The starting design is an antibody Fv modelled against a DUF2283 domain-containing protein. Its VH loops sit over a short helix and the neighbouring strands, while its VL loops lie along a stretch where glutamates mingle with hydrophobic residues.

Target: MEKIKVILNRESNTLDVWFDDAEKEFICEETGDEVILKKDKDNKVIGFEKLNLFADTKVNVPIEVMTT

Starting design: VH: EVQLLESGGGLVQPGGSLRLSCAASGFTVSSPSMSWVRQAPGKGLEWVSSISADRGSTYYADSVKGRFTISRDNSKNTLYLQMNSLRAEDTAVYYCARGPPGSLSHLSPLDVWGQGTTVTVSS VL: QAVLTQPASLSASPGASASLTCTLRSGIGHPTLLYYWYQQKPGSPPQYLLRYSANFSKQQGSGVPSRFSGSKDASANAGILLISGLQSEDEADYYCMITYDQQHVFGGGTKLTVL

Modelled complex:
Amino acid sequence: MEKIKVILNRESNTLDVWFDDAEKEFICEETGDEVILKKDKDNKVIGFEKLNLFADTKVNVPIEVMTT
Amino acid sequence: EVQLLESGGGLVQPGGSLRLSCAASGFTVSSPSMSWVRQAPGKGLEWVSSISADRGSTYYADSVKGRFTISRDNSKNTLYLQMNSLRAEDTAVYYCARGPPGSLSHLSPLDVWGQGTTVTVSS
Amino acid sequence: QAVLTQPASLSASPGASASLTCTLRSGIGHPTLLYYWYQQKPGSPPQYLLRYSANFSKQQGSGVPSRFSGSKDASANAGILLISGLQSEDEADYYCMITYDQQHVFGGGTKLTVL
Repeated sequence: MEKIKVILNRESNTLDVWFDDAEKEFICEETGDEVILKKDKDNKVIGFEKLNLFADTKVNVPIEVMTT
Repeated sequence: EVQLLESGGGLVQPGGSLRLSCAASGFTVSSPSMSWVRQAPGKGLEWVSSISADRGSTYYADSVKGRFTISRDNSKNTLYLQMNSLRAEDTAVYYCARGPPGSLSHLSPLDVWGQGTTVTVSS
Repeated sequence: QAVLTQPASLSASPGASASLTCTLRSGIGHPTLLYYWYQQKPGSPPQYLLRYSANFSKQQGSGVPSRFSGSKDASANAGILLISGLQSEDEADYYCMITYDQQHVFGGGTKLTVL
């Protein structure tokens, strides 16, 4: 995978981030803070999903992307 | 409004073929994972097949592998299920279902369902 | 043995709570496994209700009332759908689902009757 994919779903109030090919997903792991880790068959983290992202879904919180 | 509408069901003899269609509206059929789920008369739900959003990889239940082919046509915004070598146990209502927008893998929940189309395999 | 086992039927009174169980077959288990729940009324397609994992309250489908919630019974290796304040329109078939072996796997379903 040559890019990091960031997917914001405002309807479901979730944020998905993938560091590798999502089709390598083998297992999900809960972290206890409404974050689900997506792991491949070698137990390597290839992405995560943040649930219940915004406390107030009616407020349009902007997204800023920064690279240095 | 997001909608899914299945068609192409009917009565067919064992060994026959059918192609089911699922017309999508309110979203692009390639942007989420898409699935077919069936329900035999008086029975529960059985997953049949999925196509992923990321690379369009296809996945099949063991009961249909080698006989059924899932595909999509982005120009018609339509999902298909080609069913060959049909058997009596394939008799069911076939539902088209969608993963949430932005779901890349086929392992996502099925958040929107069509009304179903009935396939009857009988001599 | 089925991967997911649900009781075939359950009855409860209006206004009460119903607890629907979805038991995972021994030897197939992961502490972080997500249970998905679907409702199906007669003559209608299924509707996604919610997903639940051990450390979250729920992730709810569009238009699903807040009286639907999920939990987990780790000692019984089971997911649980809780419906509080039962209403007559809650009478339906309820299916649990997991992802297992690169597939969606459904339970056999529970018919909930509200008497």

Every structure and outcome here is computed by a prediction model, not measured. Numbering runs sequentially along each chain rather than following an antibody scheme. Binder residues are marked VH or VL, and unmarked residues belong to the target.

CDR-H2 surrounds Glu23 with hydrogen bonds, CDR-H3 rests on Ile7 and Trp18, and CDR-L1 and CDR-L2 meet around Glu30. Each round mutates the baseline, the best design so far.

## Round 1: VL 51 and 54

VL arginine 51, salt-bridged to Glu49, goes to isoleucine, and VL alanine 54, whose backbone hydrogen-bonds to Glu30, to glycine. The result is predicted to bind about as tightly as the baseline, which stays.

VL Ile51 only grazes Ile36, and VL Gly54 grazes Glu30. New packing elsewhere, including VL Lys58 on Leu51, may offset the lost bonds.

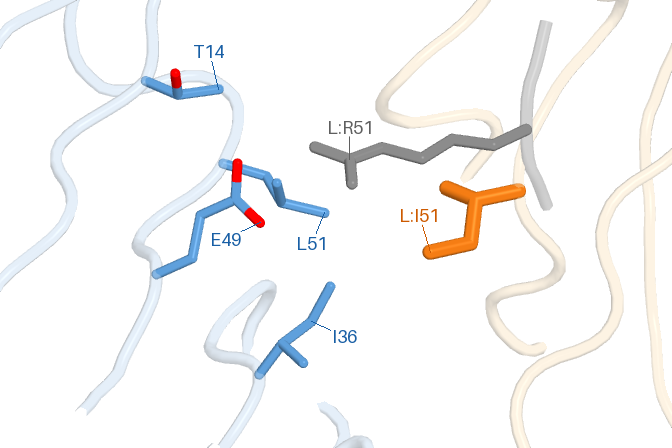
VL arginine 51 (old side chain, gray) to isoleucine (new, orange), with the target's Ile36, Glu49 and Leu51 in blue. Throughout, dashed lines are the polar contacts of just the one model drawn; some don't hold up in repeat predictions, and the text doesn't count them.

## Round 2: VH 59 and 105, VL 53

VH tyrosine 59 goes to phenylalanine, VH serine 105 to aspartate and VL serine 53 to arginine. The originals hydrogen-bond to Glu23, Glu25 and Glu30, respectively. With these mutations, predicted recognition deteriorates sharply, and they are dropped.

The variant cannot be placed reliably. Repulsion between VH Asp105 and Glu25 is plausible, but only a guess.

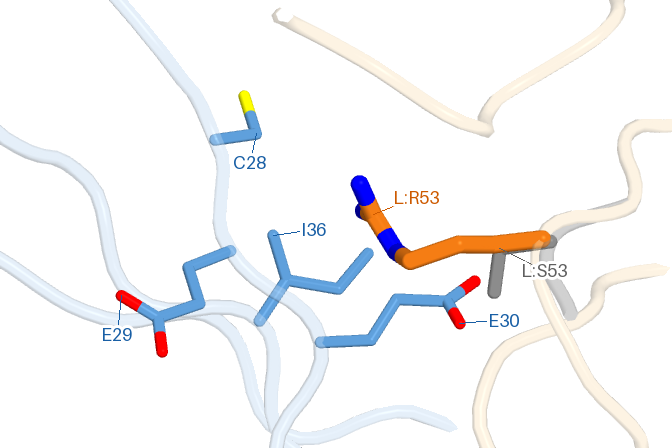
VL serine 53 to arginine, laid onto the earlier pose, near Glu30 and Ile36.

## Round 3: VL 53 and 56

VL serine 53, hydrogen-bonded to Glu30, goes to valine, and VL phenylalanine 56, lying against Glu34 and Leu51, to serine. The target is expected to find this a far tighter partner, and it becomes the baseline.

VL Val53 takes over the packing on Leu51, while VL Ser56 hydrogen-bonds to Glu34 and Asn52. The pair seems to match hydrophobic with hydrophobic and polar with polar, though neither mutation can be credited alone.

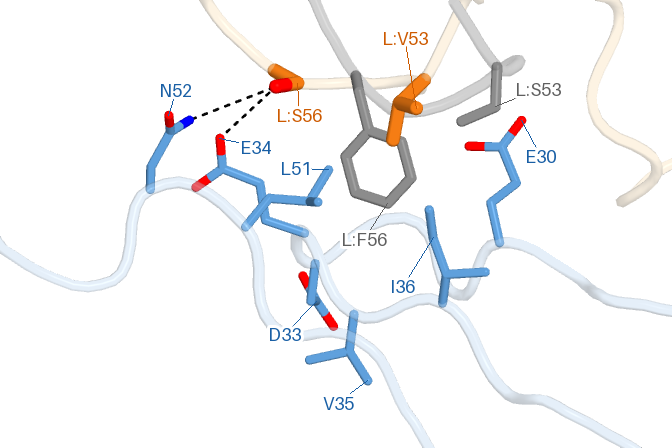
VL serine 53 to valine and phenylalanine 56 to serine, with Glu34, Leu51 and Asn52.

## Round 4: VH 102, VL 101

VH glycine 102, brushing Ile7 and Asp16, goes to alanine. VL aspartate 101, which touches Phe26 and shares a backbone hydrogen bond with it, goes to glycine. The variant is computed to roughly preserve affinity, and the baseline stands.

VH Ala102 remains peripheral. VL Gly101 keeps the backbone bond, which needs no side chain and may explain the tolerance.

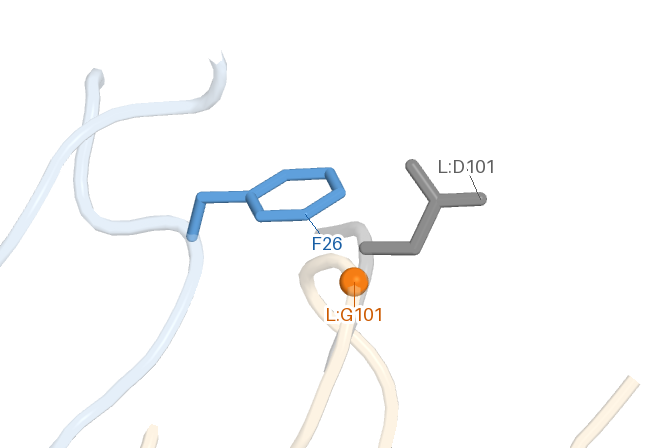
VL aspartate 101 to glycine, beside Phe26.

## Round 5: VH 54 and 104

VH aspartate 54, salt-bridged to Lys5 and hydrogen-bonded to Ala22's backbone, goes to histidine. VH leucine 104, nestled among Lys5, Ile7, Trp18 and Ala22, goes to tryptophan. Modelled engagement wanes, so neither is kept.

VH His54 makes no lasting contact, and VH Trp104 reaches only Lys5 and Ile7. The lost charge pair, a poorly fitting ring or both could be responsible.

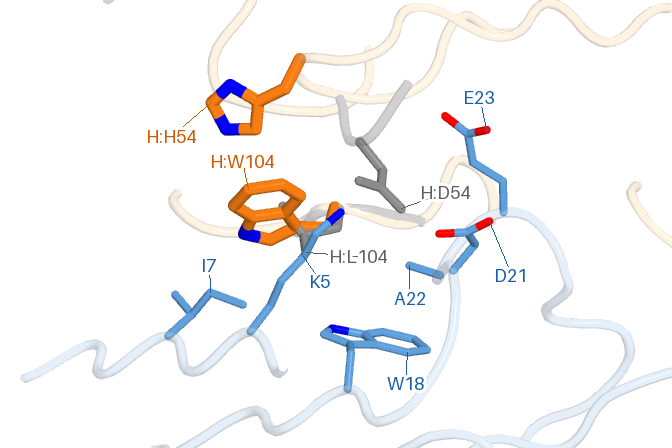
VH aspartate 54 to histidine and leucine 104 to tryptophan, with Lys5, Ile7 and Trp18.

## Round 6: VL 51, 100 and 101

VL arginine 51, Glu49's partner, goes to glycine; VL tyrosine 100, resting on Phe26 and Ile27, to phenylalanine; and VL aspartate 101, bonded to Phe26's backbone, to lysine. The result is a far looser predicted binder and is discarded.

VL Gly51 and VL Phe100 lose steady contact, and VL Lys101 only skims Phe26. Since round 1 tolerates losing the salt bridge, CDR-L3 letting go looks the likelier cause.

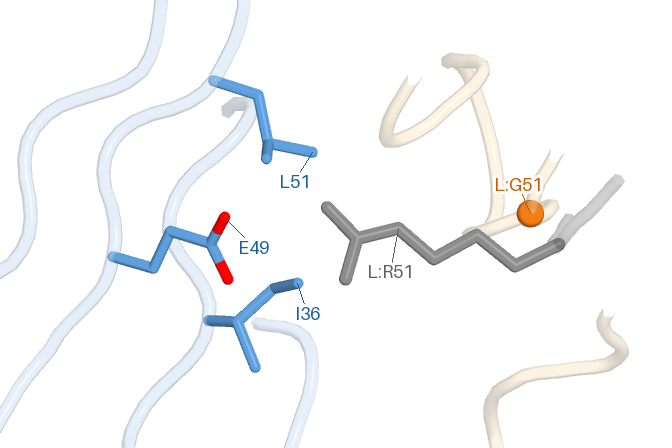
VL arginine 51 to glycine, with Ile36, Glu49 and Leu51.

## Round 7: VH 55, 102 and 107

VH arginine 55, salt-bridged to Glu2 and Asp21, goes to lysine; VH glycine 102, near Ile7, to alanine; and VH leucine 107, against Glu25 and Phe26, to phenylalanine. Should these be made, recognition is predicted to deteriorate greatly, so the baseline holds.

VH Lys55 keeps Asp21 but loses Glu2, and VH Phe107 extends to Ile27 and Cys28. With the alanine tolerated in round 4, suspicion falls on the shorter lysine or the bulkier ring.

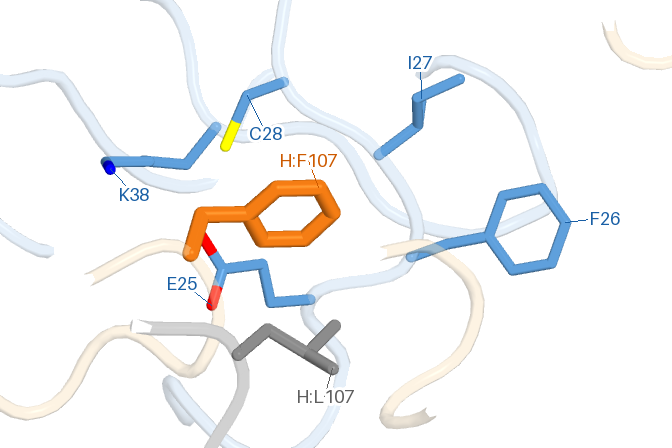
VH leucine 107 to phenylalanine, with the old binder laid onto the new pose, along Glu25 to Cys28.

## Round 8: VL 33 and 100

VL leucine 33, touching Ile27, goes to aspartate, and VL tyrosine 100, touching Phe26 and Ile27, to methionine. The target is expected to find this a looser partner, and it is set aside.

VL Asp33 turns to hydrogen-bond with Glu30's backbone, while VL Met100 finds no stable contact. Uncovering the hydrophobic Phe26 and Ile27 probably costs more than the new bond returns.

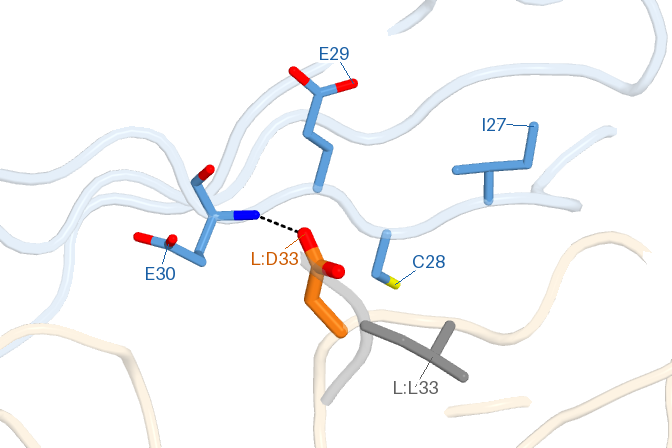
VL leucine 33 to aspartate, along Ile27 to Glu30.

## Round 9: VL 57, 99 and 102

VL serine 57, grazing Glu34 and Asn52, goes to tyrosine. VL threonine 99 goes to tyrosine and VL glutamine 102 to asparagine, both from the fringe of Phe26. The variant is computed to lower affinity steeply and is not kept.

VL Tyr57 gains Ser12, Thr14, Leu51 and Asn52, VL Asn102 meets Phe26, and VL Tyr99 holds nothing steadily. However, CDR-L2 loses its hydrogen bonds to Glu30 and Gly32, suggesting that added bulk unseats the loop.

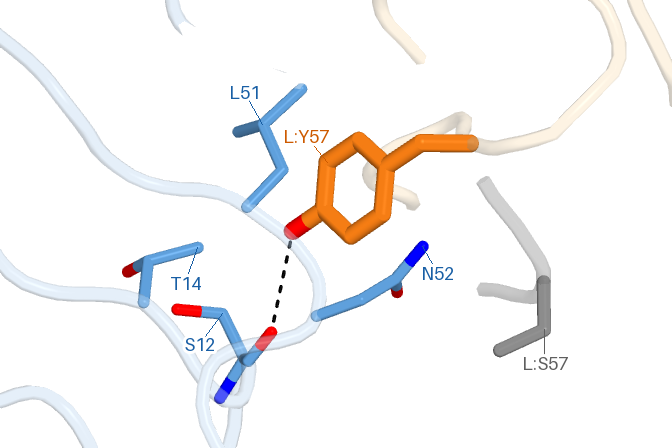
VL serine 57 to tyrosine, with the old binder laid onto the new pose, near Ser12, Thr14, Leu51 and Asn52.

## Round 10: VH 59, VL 32

VH tyrosine 59, hydrogen-bonded to Glu23's backbone, goes to aspartate. VL threonine 32, which touches Glu29 and pairs backbones with Glu30, goes to phenylalanine. Predicted engagement persists about unchanged, and the baseline remains.

VH Asp59 loses contact, so that bond appears dispensable. VL Phe32 keeps the old interactions, probably because they depend largely on the backbone.

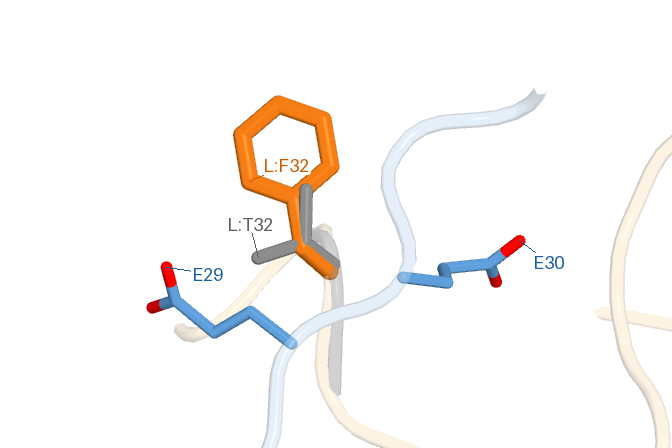
VL threonine 32 to phenylalanine, beside Glu29 and Glu30.

## Round 11: VH 55, VL 34 and 51

VH arginine 55, paired with Glu2 and Asp21, goes to tyrosine; VL leucine 34, against Cys28, Glu30 and Ile36, to aspartate; and VL arginine 51, paired with Glu49, to leucine. This yields a much looser predicted binder, which is dropped.

No trustworthy pose emerges to explain it. Still, removing positive charges and adding a negative one would plausibly suit this acidic surface poorly.

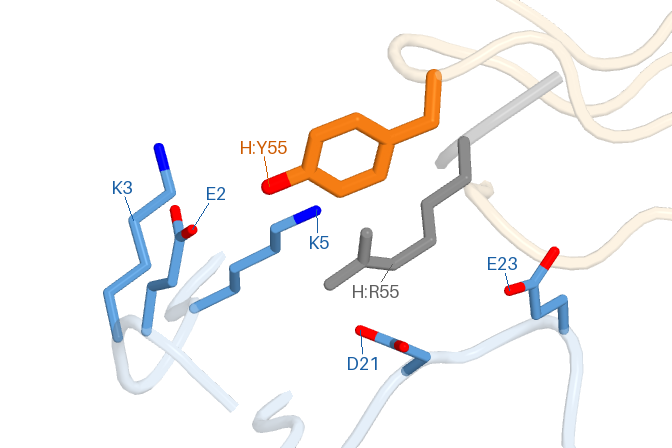
VH arginine 55 to tyrosine, with Glu2, Asp21 and Glu23.

## Round 12: VH 55 and 57, VL 53

VH arginine 55, bridging Glu2 and Asp21, goes to lysine; VH serine 57, hydrogen-bonded to Glu23, to arginine; and VL valine 53, on Leu51, to tyrosine. With these in place, modelled recognition deteriorates badly, and the baseline stays.

VH Arg57 gains a salt bridge to Glu23, but VH Lys55 again loses Glu2, and VL Tyr53 leaves Leu51 for Glu30. As in round 2, a large residue at VL 53 may fit poorly, though neither round isolates it.

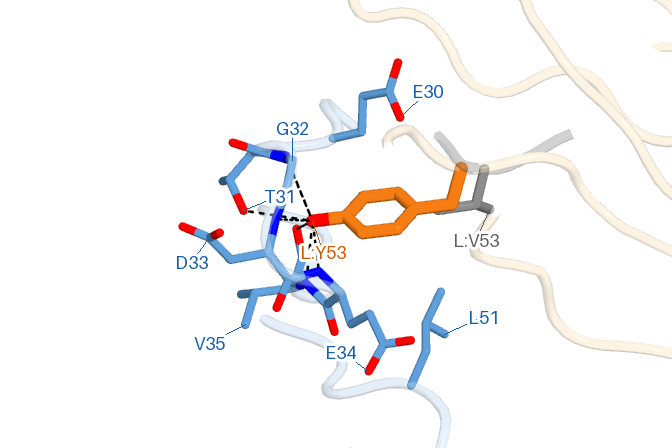
VL valine 53 to tyrosine, with Glu30, Glu34 and Leu51.

## Round 13: VL 32 and 34

VL threonine 32, alongside Glu29 and Glu30, goes to tyrosine, and VL leucine 34, covering Cys28, Glu30 and Ile36, to lysine. The target is predicted to find this a far looser partner, so neither is retained.

The pose shifts, and VL Tyr32 loses the backbone bond. VL Lys34 pairs with Glu25 but leaves Ile36 and approaches the like-charged Lys38. Given the aromatic tolerated in round 10, lysine is the stronger suspect.

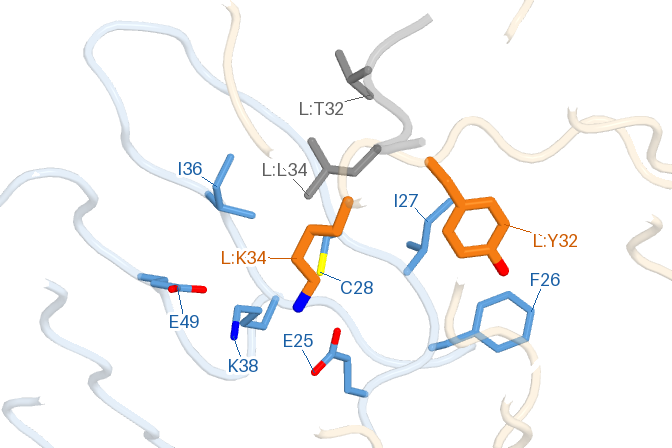
VL threonine 32 to tyrosine and leucine 34 to lysine, with Glu25, Ile27, Ile36 and Lys38.

## Round 14: VL 32, 33 and 102

VL threonine 32, beside Glu29 and Glu30, goes to serine; VL leucine 33, on Ile27, to isoleucine; and VL glutamine 102, skimming Glu23, Glu25 and Phe26, to asparagine. The variant is computed to enhance affinity and becomes the baseline.

Local contacts hardly change and do not explain the gain. Farther off, the backbones of VH Arg55 and VH Gly56 now bond to Glu23, but they also do so in the less successful rounds 6 and 8.

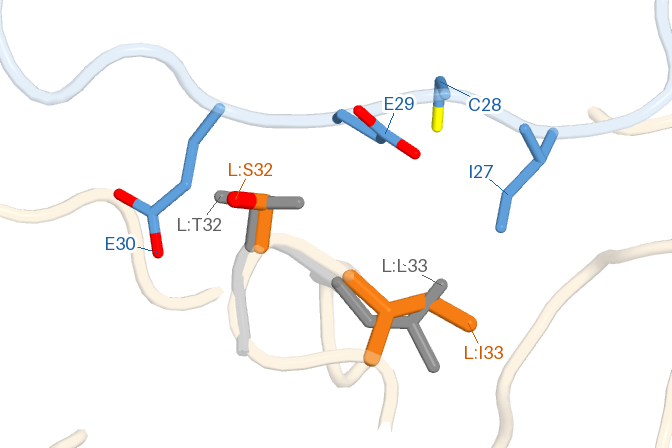
VL threonine 32 to serine and leucine 33 to isoleucine, along Ile27 to Glu30.

## Round 15: VL 32, 55 and 104

VL serine 32, against Glu29 and Glu30, returns to threonine. VL asparagine 55, hydrogen-bonded to Gly32's backbone, goes to glycine, and VL histidine 104, without steady contact, to phenylalanine. Predicted engagement weakens, and the baseline is kept.

VL Thr32 adds a hydrogen bond to Glu29, VL Gly55 loses the one to Gly32, and VL Phe104 stays out of contact. A less anchored CDR-L2 may be the cause, although the reversion could contribute.

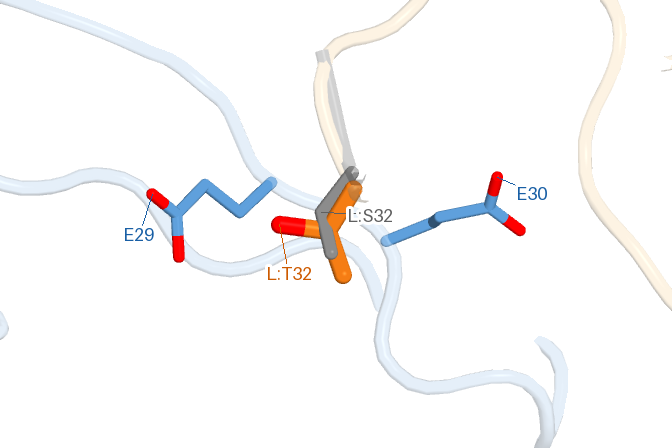
VL serine 32 to threonine, beside Glu29 and Glu30.

## Round 16: VH 54, VL 31

VH aspartate 54, paired with Lys5 and touching Glu23, goes to glutamate, and VL proline 31, with no lasting contact, to valine. The result is predicted to bind about as tightly as the baseline, which stands.

VH Glu54 keeps the salt bridge, and VL Val31 remains off the target. Alongside round 5, this suggests that charge matters more than length at VH 54.

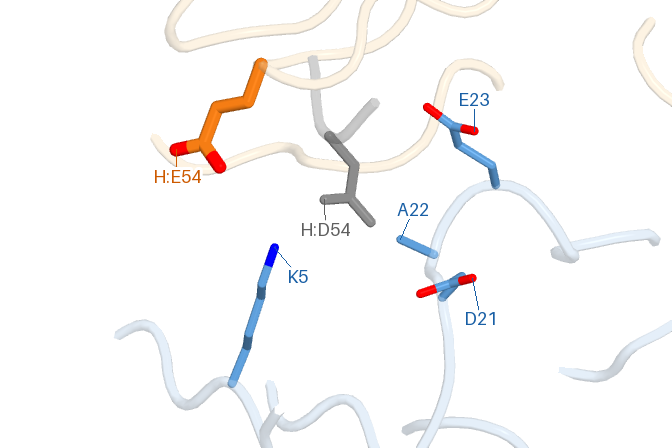
VH aspartate 54 to glutamate, with Lys5, Asp21 and Glu23.

## What the predictions favor

The best design comes from round 14 and carries VL Ser32, VL Ile33, VL Val53, VL Ser56 and VL Asn102. Its predicted binding is far better than the starting design's, though the modelled interface is only moderately confident.

Final design: VH: EVQLLESGGGLVQPGGSLRLSCAASGFTVSSPSMSWVRQAPGKGLEWVSSISADRGSTYYADSVKGRFTISRDNSKNTLYLQMNSLRAEDTAVYYCARGPPGSLSHLSPLDVWGQGTTVTVSS VL: QAVLTQPASLSASPGASASLTCTLRSGIGHPSILYYWYQQKPGSPPQYLLRYVANSSKQQGSGVPSRFSGSKDASANAGILLISGLQSEDEADYYCMITYDNQHVFGGGTKLTVL

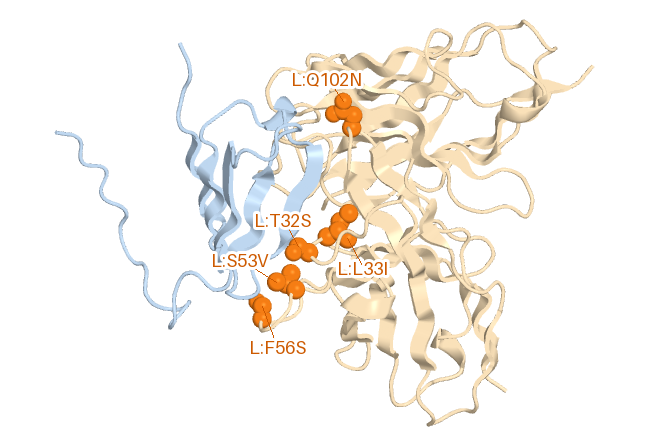
The final complex, with the target pale blue, the binder pale orange and the side chains that differ from the start as orange spheres.

On the VH side, the predictions favor small hydrogen-bonding residues around Glu23 (VH Ser52 and VH Ser57), an acid at VH 54 for Lys5, and arginine at VH 55 beside Asp21. Leucines at VH 104 and 107 cover Ile7, Trp18 and Phe26, while VH Ser105 offers Glu25 a neutral partner.

On the VL side, they favor aliphatic residues at 33, 34 and 53 against Ile27, Ile36 and Leu51, and tyrosine at 100 against Phe26. Compact polar residues at VL 55 and 56 suit Gly32, Glu34 and Asn52. VL 32 and 101 supply backbone hydrogen bonds and accept some side-chain variety.

The predictions disfavor charge in the hydrophobic CDR-L1 positions, extra bulk at VH 104, VH 107 or VL 53, and pulling CDR-L3 off Phe26. Because mutations come in groups, these preferences are inferences. The recurring lesson is that a new contact or salt bridge seldom helps when it comes at the expense of existing packing and backbone bonds.